Student: The target is a DNA-binding MarR family transcriptional regulator from Sphingomonadaceae, with this sequence: MSRKRAPTAETALEMAGSGPSERLTRNLDEVLAYQLRRAQEASFAAFAARVGEAGIWPGWYALLVVINDNPGINQRDLSHAVGRDKSTLTASLRELGKAGLIEKTRDEADQRSFRIALTAAGQRHLAELEFHADAHNKRLDRIIGSRNRTILLQMLRDLADNLSAE

The starting design is a 78-residue minibinder: SEEERRRAAEAWKRSSREVREELQRKLRAAAAAGDSERVDRAIELKLRARDAFAAARGGSEETTLRIRREFMRAAARI

Here is the predicted structure of the unmutated complex.
Amino acid sequence: MSRKRAPTAETALEMAGSGPSERLTRNLDEVLAYQLRRAQEASFAAFAARVGEAGIWPGWYALLVVINDNPGINQRDLSHAVGRDKSTLTASLRELGKAGLIEKTRDEADQRSFRIALTAAGQRHLAELEFHADAHNKRLDRIIGSRNRTILLQMLRDLADNLSAE
Amino acid sequence: SEEERRRAAEAWKRSSREVREELQRKLRAAAAAGDSERVDRAIELKLRARDAFAAARGGSEETTLRIRREFMRAAARI
């Protein structure tokens, strides 16, 4: 029945034909979707390294910002605002609650939903994150160049808005 | 009247946002200066303002504007 075993991950990598000095991903240099993901991952890793010494999980930053700007926001609106699916967001909100950074209050108009707001500890935590986020964003601006910043932001917004409208 | 309710709702939205944004600006400035006492005062005011506006929701425009004035004055002292 079976003819041959599939190669292992180690063997498949060796069969890619790359020498030690050749980039394994060179054929992806012109793939926009790949470069978007790579840039996002690099930016997140650099920010995480900056705040890791403070013992802060940088993945919460966008959540804390949106909650701070919209006290009493419900989970559905928060999911839409940060572009995260329901299950991922629920797990993050549980961790934020356990850390004492958010509070949930039952919505008097709809007792099946909760209003989400930052606690005093959450406000303090966000202030610390914002300090490091500002430094990180200034570093990104230097890499991109201030002349290119406006057009890059417009392109990223256009991608996000048009892909979400579908 | 319906017009009065609509005007009060808009005043509530605008006033609560303005106070929240001003107190956030004060909090950021205090944090950047390393002034922990001012950080604590700013956070306390943010929470008190949030609660005050929540209690005033659905009320009169006059009540909302009084709350806005109170907290804008308090923010100025930070």
């Amino acid at each position: 029945m079976s003819r041959k075993r599939a190669p292992t991950a180690e063997t498949a990598l060796e069969m890619a034909g790359s020498g030690p000095s050749e980039r394994l991903t060179r054929n992806l240099d012109e793939v926009l979707a790949y470069q978007l993901r790579r840039a996002q991952e690099a930016s997140f890793a650099a920010f995480a390294a900056r705040v890791g010494e403070a013992g802060i999980w940088p993945g919460w930053y966008a959540l804390l910002v949106v909650i701070n700007d919209n006290p009493g926001i419900n989970q559905r609106d928060l999911s839409h605002a940060v572009g995260r699916d329901k299950s991922t967001l629920t797990a993050s909100l549980r961790e934020l609650g356990k850390a004492g950074l958010i509070e949930k209050t039952r919505d008097e108009a709809d007792q099946r939903s909760f209003r989400i707001a930052l606690t005093a500890a959450g406000q303090r935590h966000l202030a610390e994150l914002e300090f490091h986020a500002d430094a990180h964003n200034k570093r990104l601006d230097r890499i991109i160049g201030s002349r290119n910043r406006t057009i890059l932001l417009q392109m990223l917004r256009d991608l996000a808005d048009n892909l979400s409208a579908e | 009247s319906e017009e009065e309710r609509r005007r009060a709702a808009e005043a509530w939205k605008r006033s609560s946002r303005e106070v929240r944004e001003e107190l956030q600006r004060k909090l950021r400035a205090a944090a950047a200066a390393g002034d922990s006492e001012r950080v604590d005062r700013a956070i306390e005011l943010k929470l008190r303002a949030r609660d005050a506006f929540a209690a005033a929701r659905g009320g009169s425009e006059e009540t909302t504007l009084r709350i806005r004035r109170e907290f804008m004055r308090a923010a100025a002292r930070i």

How does it sit on the target?

Tutor: The structures and binding outcomes here are all predictions, with no experimental measurements behind them. Two binder helices form the interface. On helix 1, R20 meets the target's D69 and P71, Q24 hydrogen-bonds to its N68 and E130, L27 rests on its A127, and R28 forms a salt bridge with its E130.

On helix 2, D40 pairs with the target's R124, while I43, K46 and L47 gather around its A120 and Q123. Binder R50 lies against target P71 and A117, forms a salt bridge with E103 and hydrogen-bonds to the backbone of L118.

Student: Each trial mutates the incumbent, the best binder so far. What does L27A on helix 1 do?

Tutor: Predicted affinity falls. Leucine covers the target's A127, and with alanine the binder cannot be placed reliably. Two facing methyl groups probably leave a gap that leucine fills. The starting design remains the incumbent.

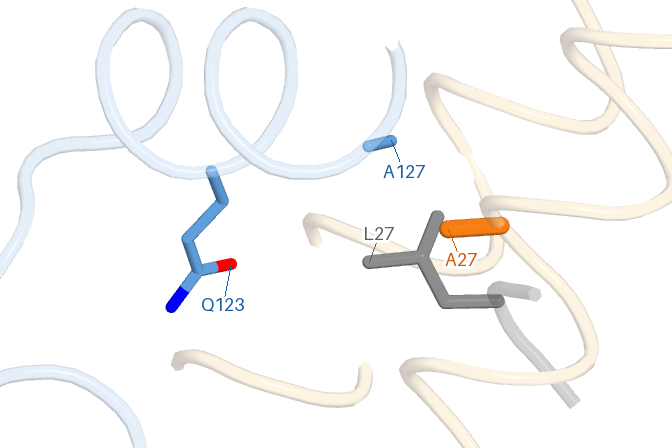
L27A near target Q123 and A127, with the old side chain gray, the new one orange and the target's residues blue. Here and below, any dashes link polar atoms that lie close in one sampled model; a bond that most other predictions lack is treated as absent in the text.

Student: And K46Y, on helix 2?

Tutor: It ranks lower, so K46 stays. Lysine hydrogen-bonds to target N68 and lies along Q123. The variant has no dependable pose to inspect, but a rigid ring may fit poorly where a slender chain delivers a polar tip.

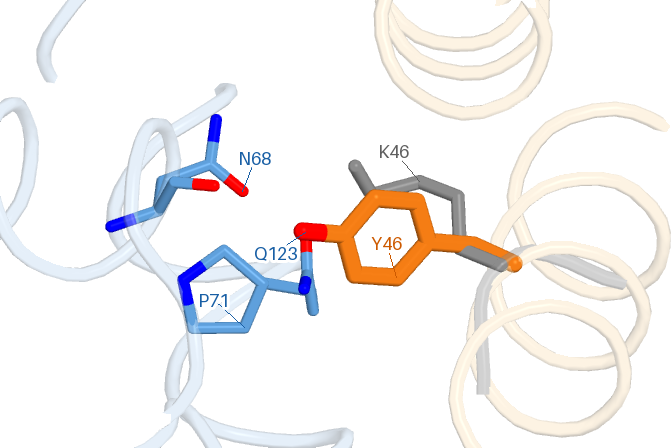
K46Y laid onto the earlier design's pose, with target N68, P71 and Q123.

Student: What about A54D, farther along that helix?

Tutor: Predicted affinity rises. Alanine makes no lasting contact, whereas aspartate forms a salt bridge with R115 on a target strand. Giving that positive charge a partner plausibly extends the interface. The A54D variant becomes the incumbent.

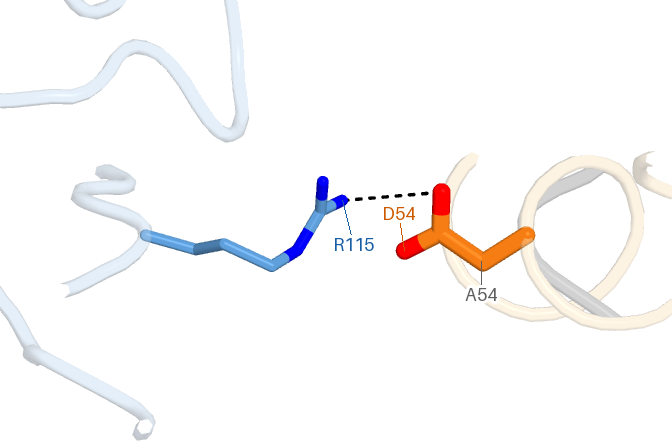
A54D beside target R115.

Student: How does I43K on helix 2 fare?

Tutor: It is expected to be a much weaker binder, and is dropped. Isoleucine nestles against target A120, Q123 and R124, while lysine yields no trustworthy pose. It probably spoils a close nonpolar fit and brings a positive charge next to the target's arginine.

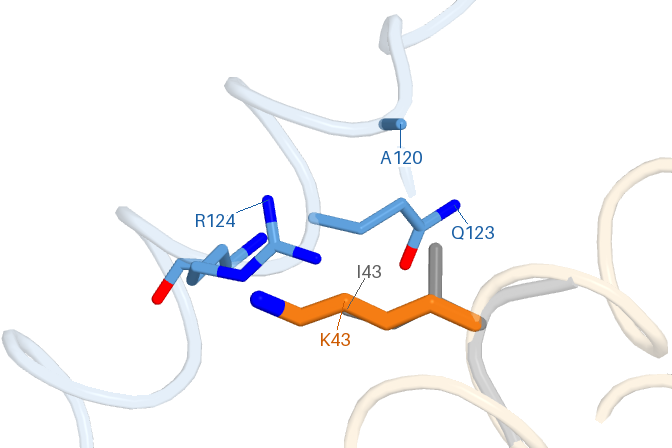
I43K superimposed on the earlier design's pose, with target A120, Q123 and R124.

Student: Back on helix 1, what happens with A31F?

Tutor: The design ranks higher. Alanine only grazes target A127, but phenylalanine reaches across A127, E128 and F131 on the target helix. Binder A32 also gains contact with target F131. The ring seems to cover surface that a methyl group leaves exposed. The incumbent now carries A31F/A54D.

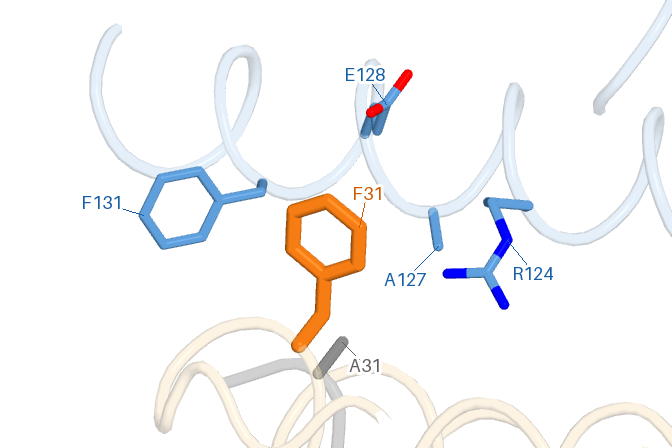
A31F facing target R124, A127, E128 and F131.

Student: And R20F, earlier in the same helix?

Tutor: Predicted affinity falls sharply, so R20 is kept. Arginine lies against target D69 and P71 and hydrogen-bonds to the D69 backbone. Phenylalanine retains only the proline contact. Its ring cannot donate that hydrogen bond, which likely contributes to the loss.

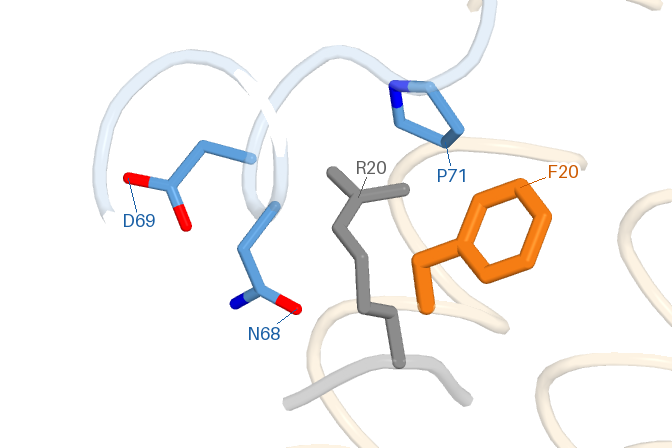
R20F with target N68, D69 and P71.

Student: What does D51S on helix 2 change?

Tutor: The ranking is about level. Neither aspartate nor serine touches the target consistently, so this charge appears to matter little at the interface. The incumbent keeps D51.

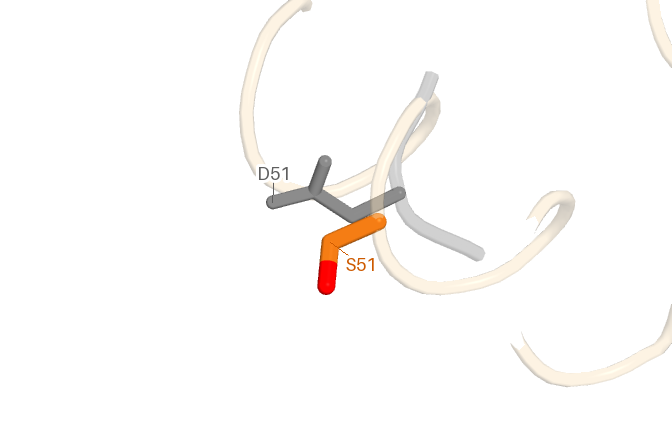
D51S, with no target residue near enough to draw.

Student: What if helix 1 takes R20L?

Tutor: Predicted affinity is lower, and arginine stays. Leucine loses the hydrogen bond and packing with target D69 and merely brushes P71. A nonpolar side chain again seems a poor substitute, though the contacts don't explain why phenylalanine costs more.

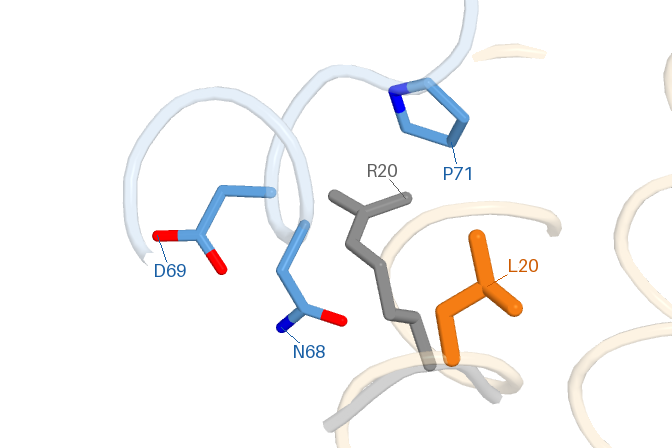
R20L alongside target N68, D69 and P71.

Student: How does F31I on that helix compare with the incumbent?

Tutor: It ranks far lower. Isoleucine still meets target A127 and F131 but loses E128. A short, branched side chain may be unable to match the ring's broad face, although that lost contact hardly explains so large a drop. F31 stays.

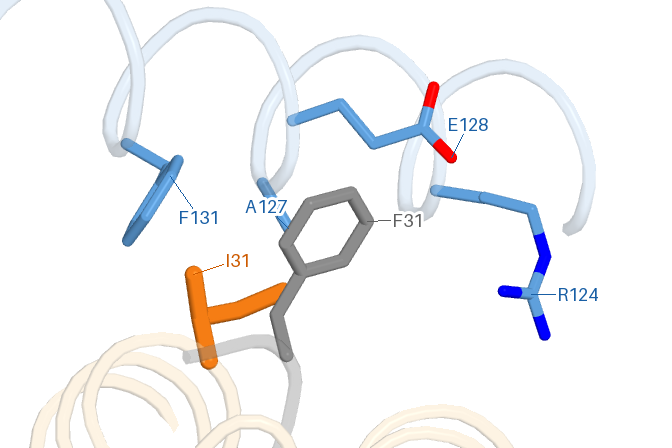
F31I near target R124, A127, E128 and F131.

Student: And R57L, in the binder loop after helix 2?

Tutor: Predicted affinity is essentially unchanged. Arginine sits near the target's like-charged R115, and leucine makes no persistent contact. Removing a repulsion might seem helpful, but this one is perhaps too mild to matter. R57 remains.

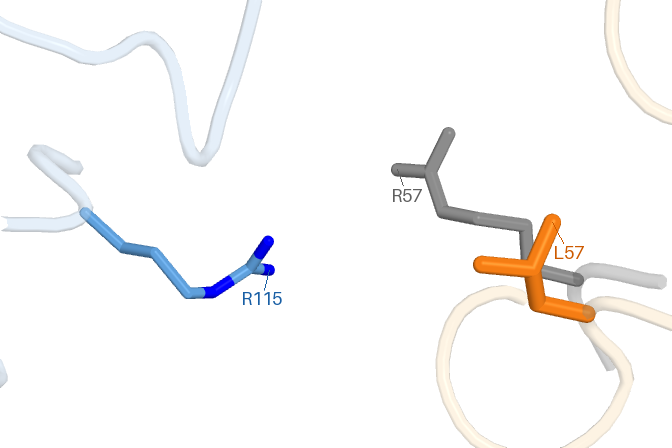
R57L with target R115.

Student: What comes of Q24H on helix 1?

Tutor: This variant is expected to be a stronger binder. Glutamine hydrogen-bonds to target N68 and E130. Histidine gives up the first bond, keeps the second and presses against target L126 and E130, so its ring may help by combining polarity with packing.

Its neighbors adjust too. Binder L27 gains target Q123, and binder R28 settles against target E130 and adds a salt bridge to D134, while binder R20 loses its packing with target D69. The incumbent becomes Q24H/A31F/A54D.

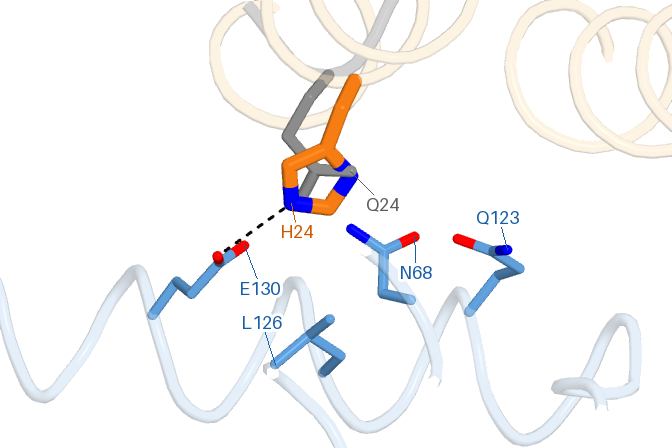
Q24H among target N68, Q123, L126 and E130.

Student: On helix 2, how does K46F do?

Tutor: Predicted affinity is far lower, and the mutation is set aside. No reliable pose emerges, but phenylalanine cannot supply lysine's hydrogen bond to target N68. Since tyrosine also ranks lower despite its hydroxyl, lysine's shape or charge probably matters as well.

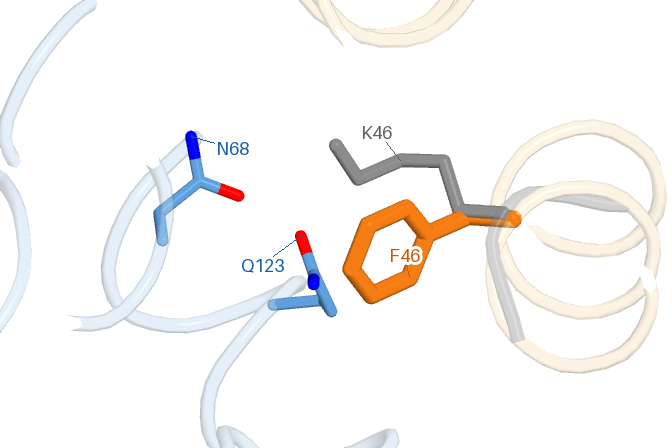
K46F placed on the earlier design's pose, with target N68 and Q123.

Student: What about R28I on helix 1?

Tutor: That ranks lower. Arginine forms salt bridges with target E130 and D134. Isoleucine touches target A127 and E130, and binder R20 regains its packing with target D69, but these contacts apparently cannot replace charge pairing on an acidic patch. R28 is retained.

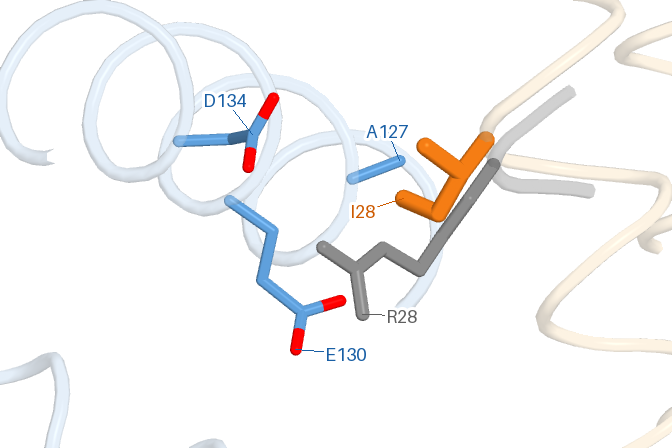
R28I opposite target A127, E130 and D134.

Student: And the charge reversal R20E on the same helix?

Tutor: Predicted affinity falls, leaving the incumbent in place. By now arginine hydrogen-bonds to the backbones of both target N68 and D69 and rests on P71. Glutamate bonds to and lies against N68 alone. All the replacements tried here lose the bond to the target's D69 backbone, which suggests that it matters.

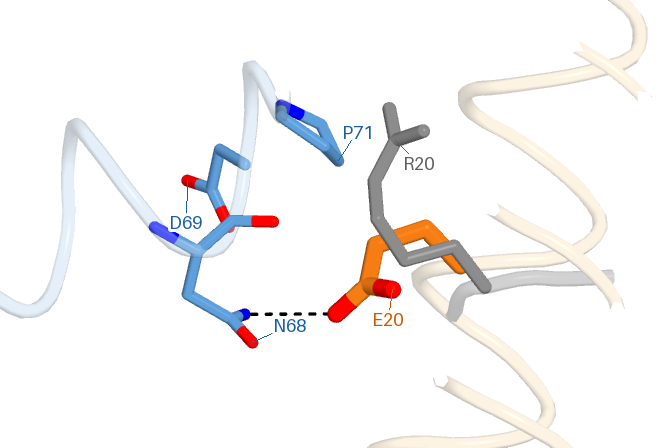
R20E next to target N68, D69 and P71.

Student: What is the result for I43Q on helix 2?

Tutor: It ranks much lower, so I43 stays. Isoleucine's fit against target A120, Q123 and R124 gives way to an uncertain placement. Glutamine is neutral, so charge repulsion cannot explain both this trial and I43K. The likelier common cause is the loss of a compact hydrophobic side chain.

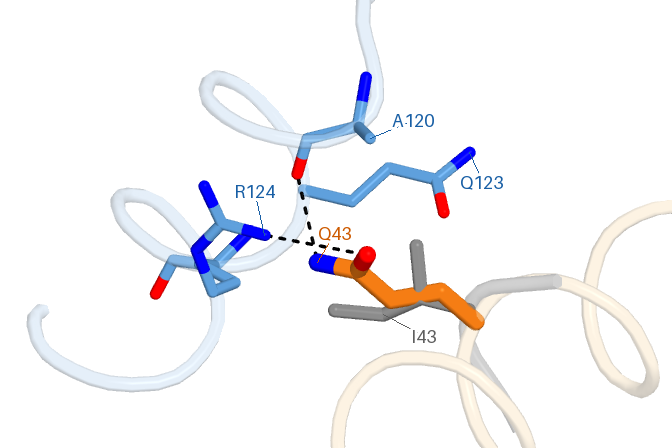
I43Q overlaid on the earlier design's pose, with target A120, Q123 and R124.

Student: And F31Y on helix 1?

Tutor: Predicted affinity holds about steady. Tyrosine covers target A127, E128 and F131 as phenylalanine does, suggesting that the ring does the work and the hydroxyl adds little. The incumbent keeps F31.

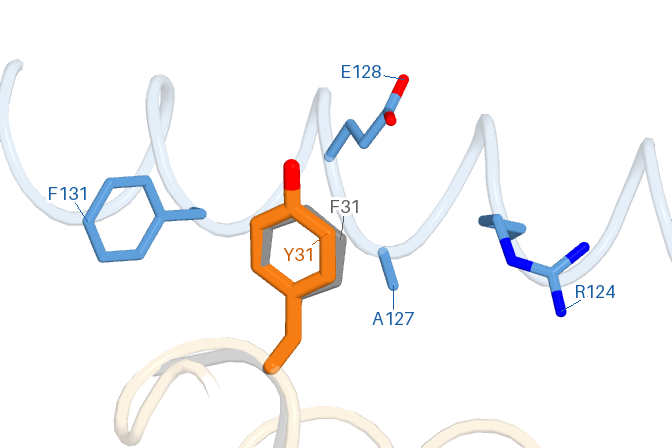
F31Y beside target R124, A127, E128 and F131.

Student: Which design ranks highest overall?

Tutor: The one carrying Q24H/A31F/A54D. Its predicted affinity is far higher than the starting design's, and its interface is modelled with confidence. Its sequence is: SEEERRRAAEAWKRSSREVREELHRKLRAAFAAGDSERVDRAIELKLRARDAFDAARGGSEETTLRIRREFMRAAARI

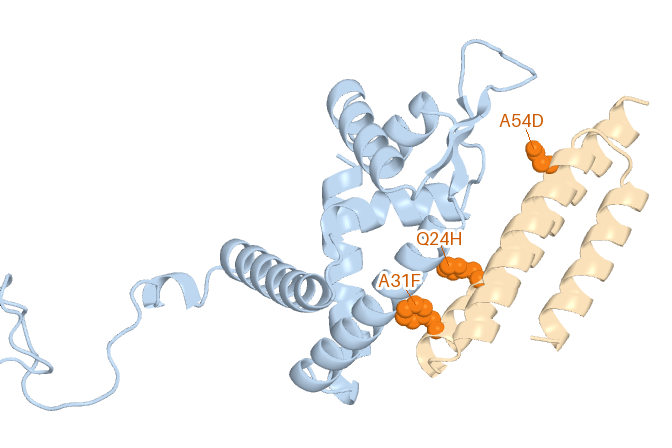
The whole final complex, with the target pale blue, the binder pale orange and the side chains that differ from the start as orange spheres.

Student: So what does this target want from a binder?

Tutor: The predictions favor close packing along the target helix that carries A120 and A127, whose small side chains leave room for larger partners. On the binder, that means hydrophobic L27 and I43, an aromatic ring at 31, either phenylalanine or tyrosine, and a histidine at 24 that both packs and hydrogen-bonds.

Around that core, they favor matched polar partners: binder R20 for the target backbone at N68 and D69, binder K46 for target N68, binder R28 for target E130 and D134, and binder D54 for target R115. The binder's D40, L47 and R50 also make contacts, but no trial tests them, and the mutations tried at 51 and 57 make little difference.

They disfavor shrinking 27 to alanine, trading the ring at 31 for a branched side chain, putting a polar residue at 43 or an aromatic one at 46, and giving up the arginine at 20 or 28.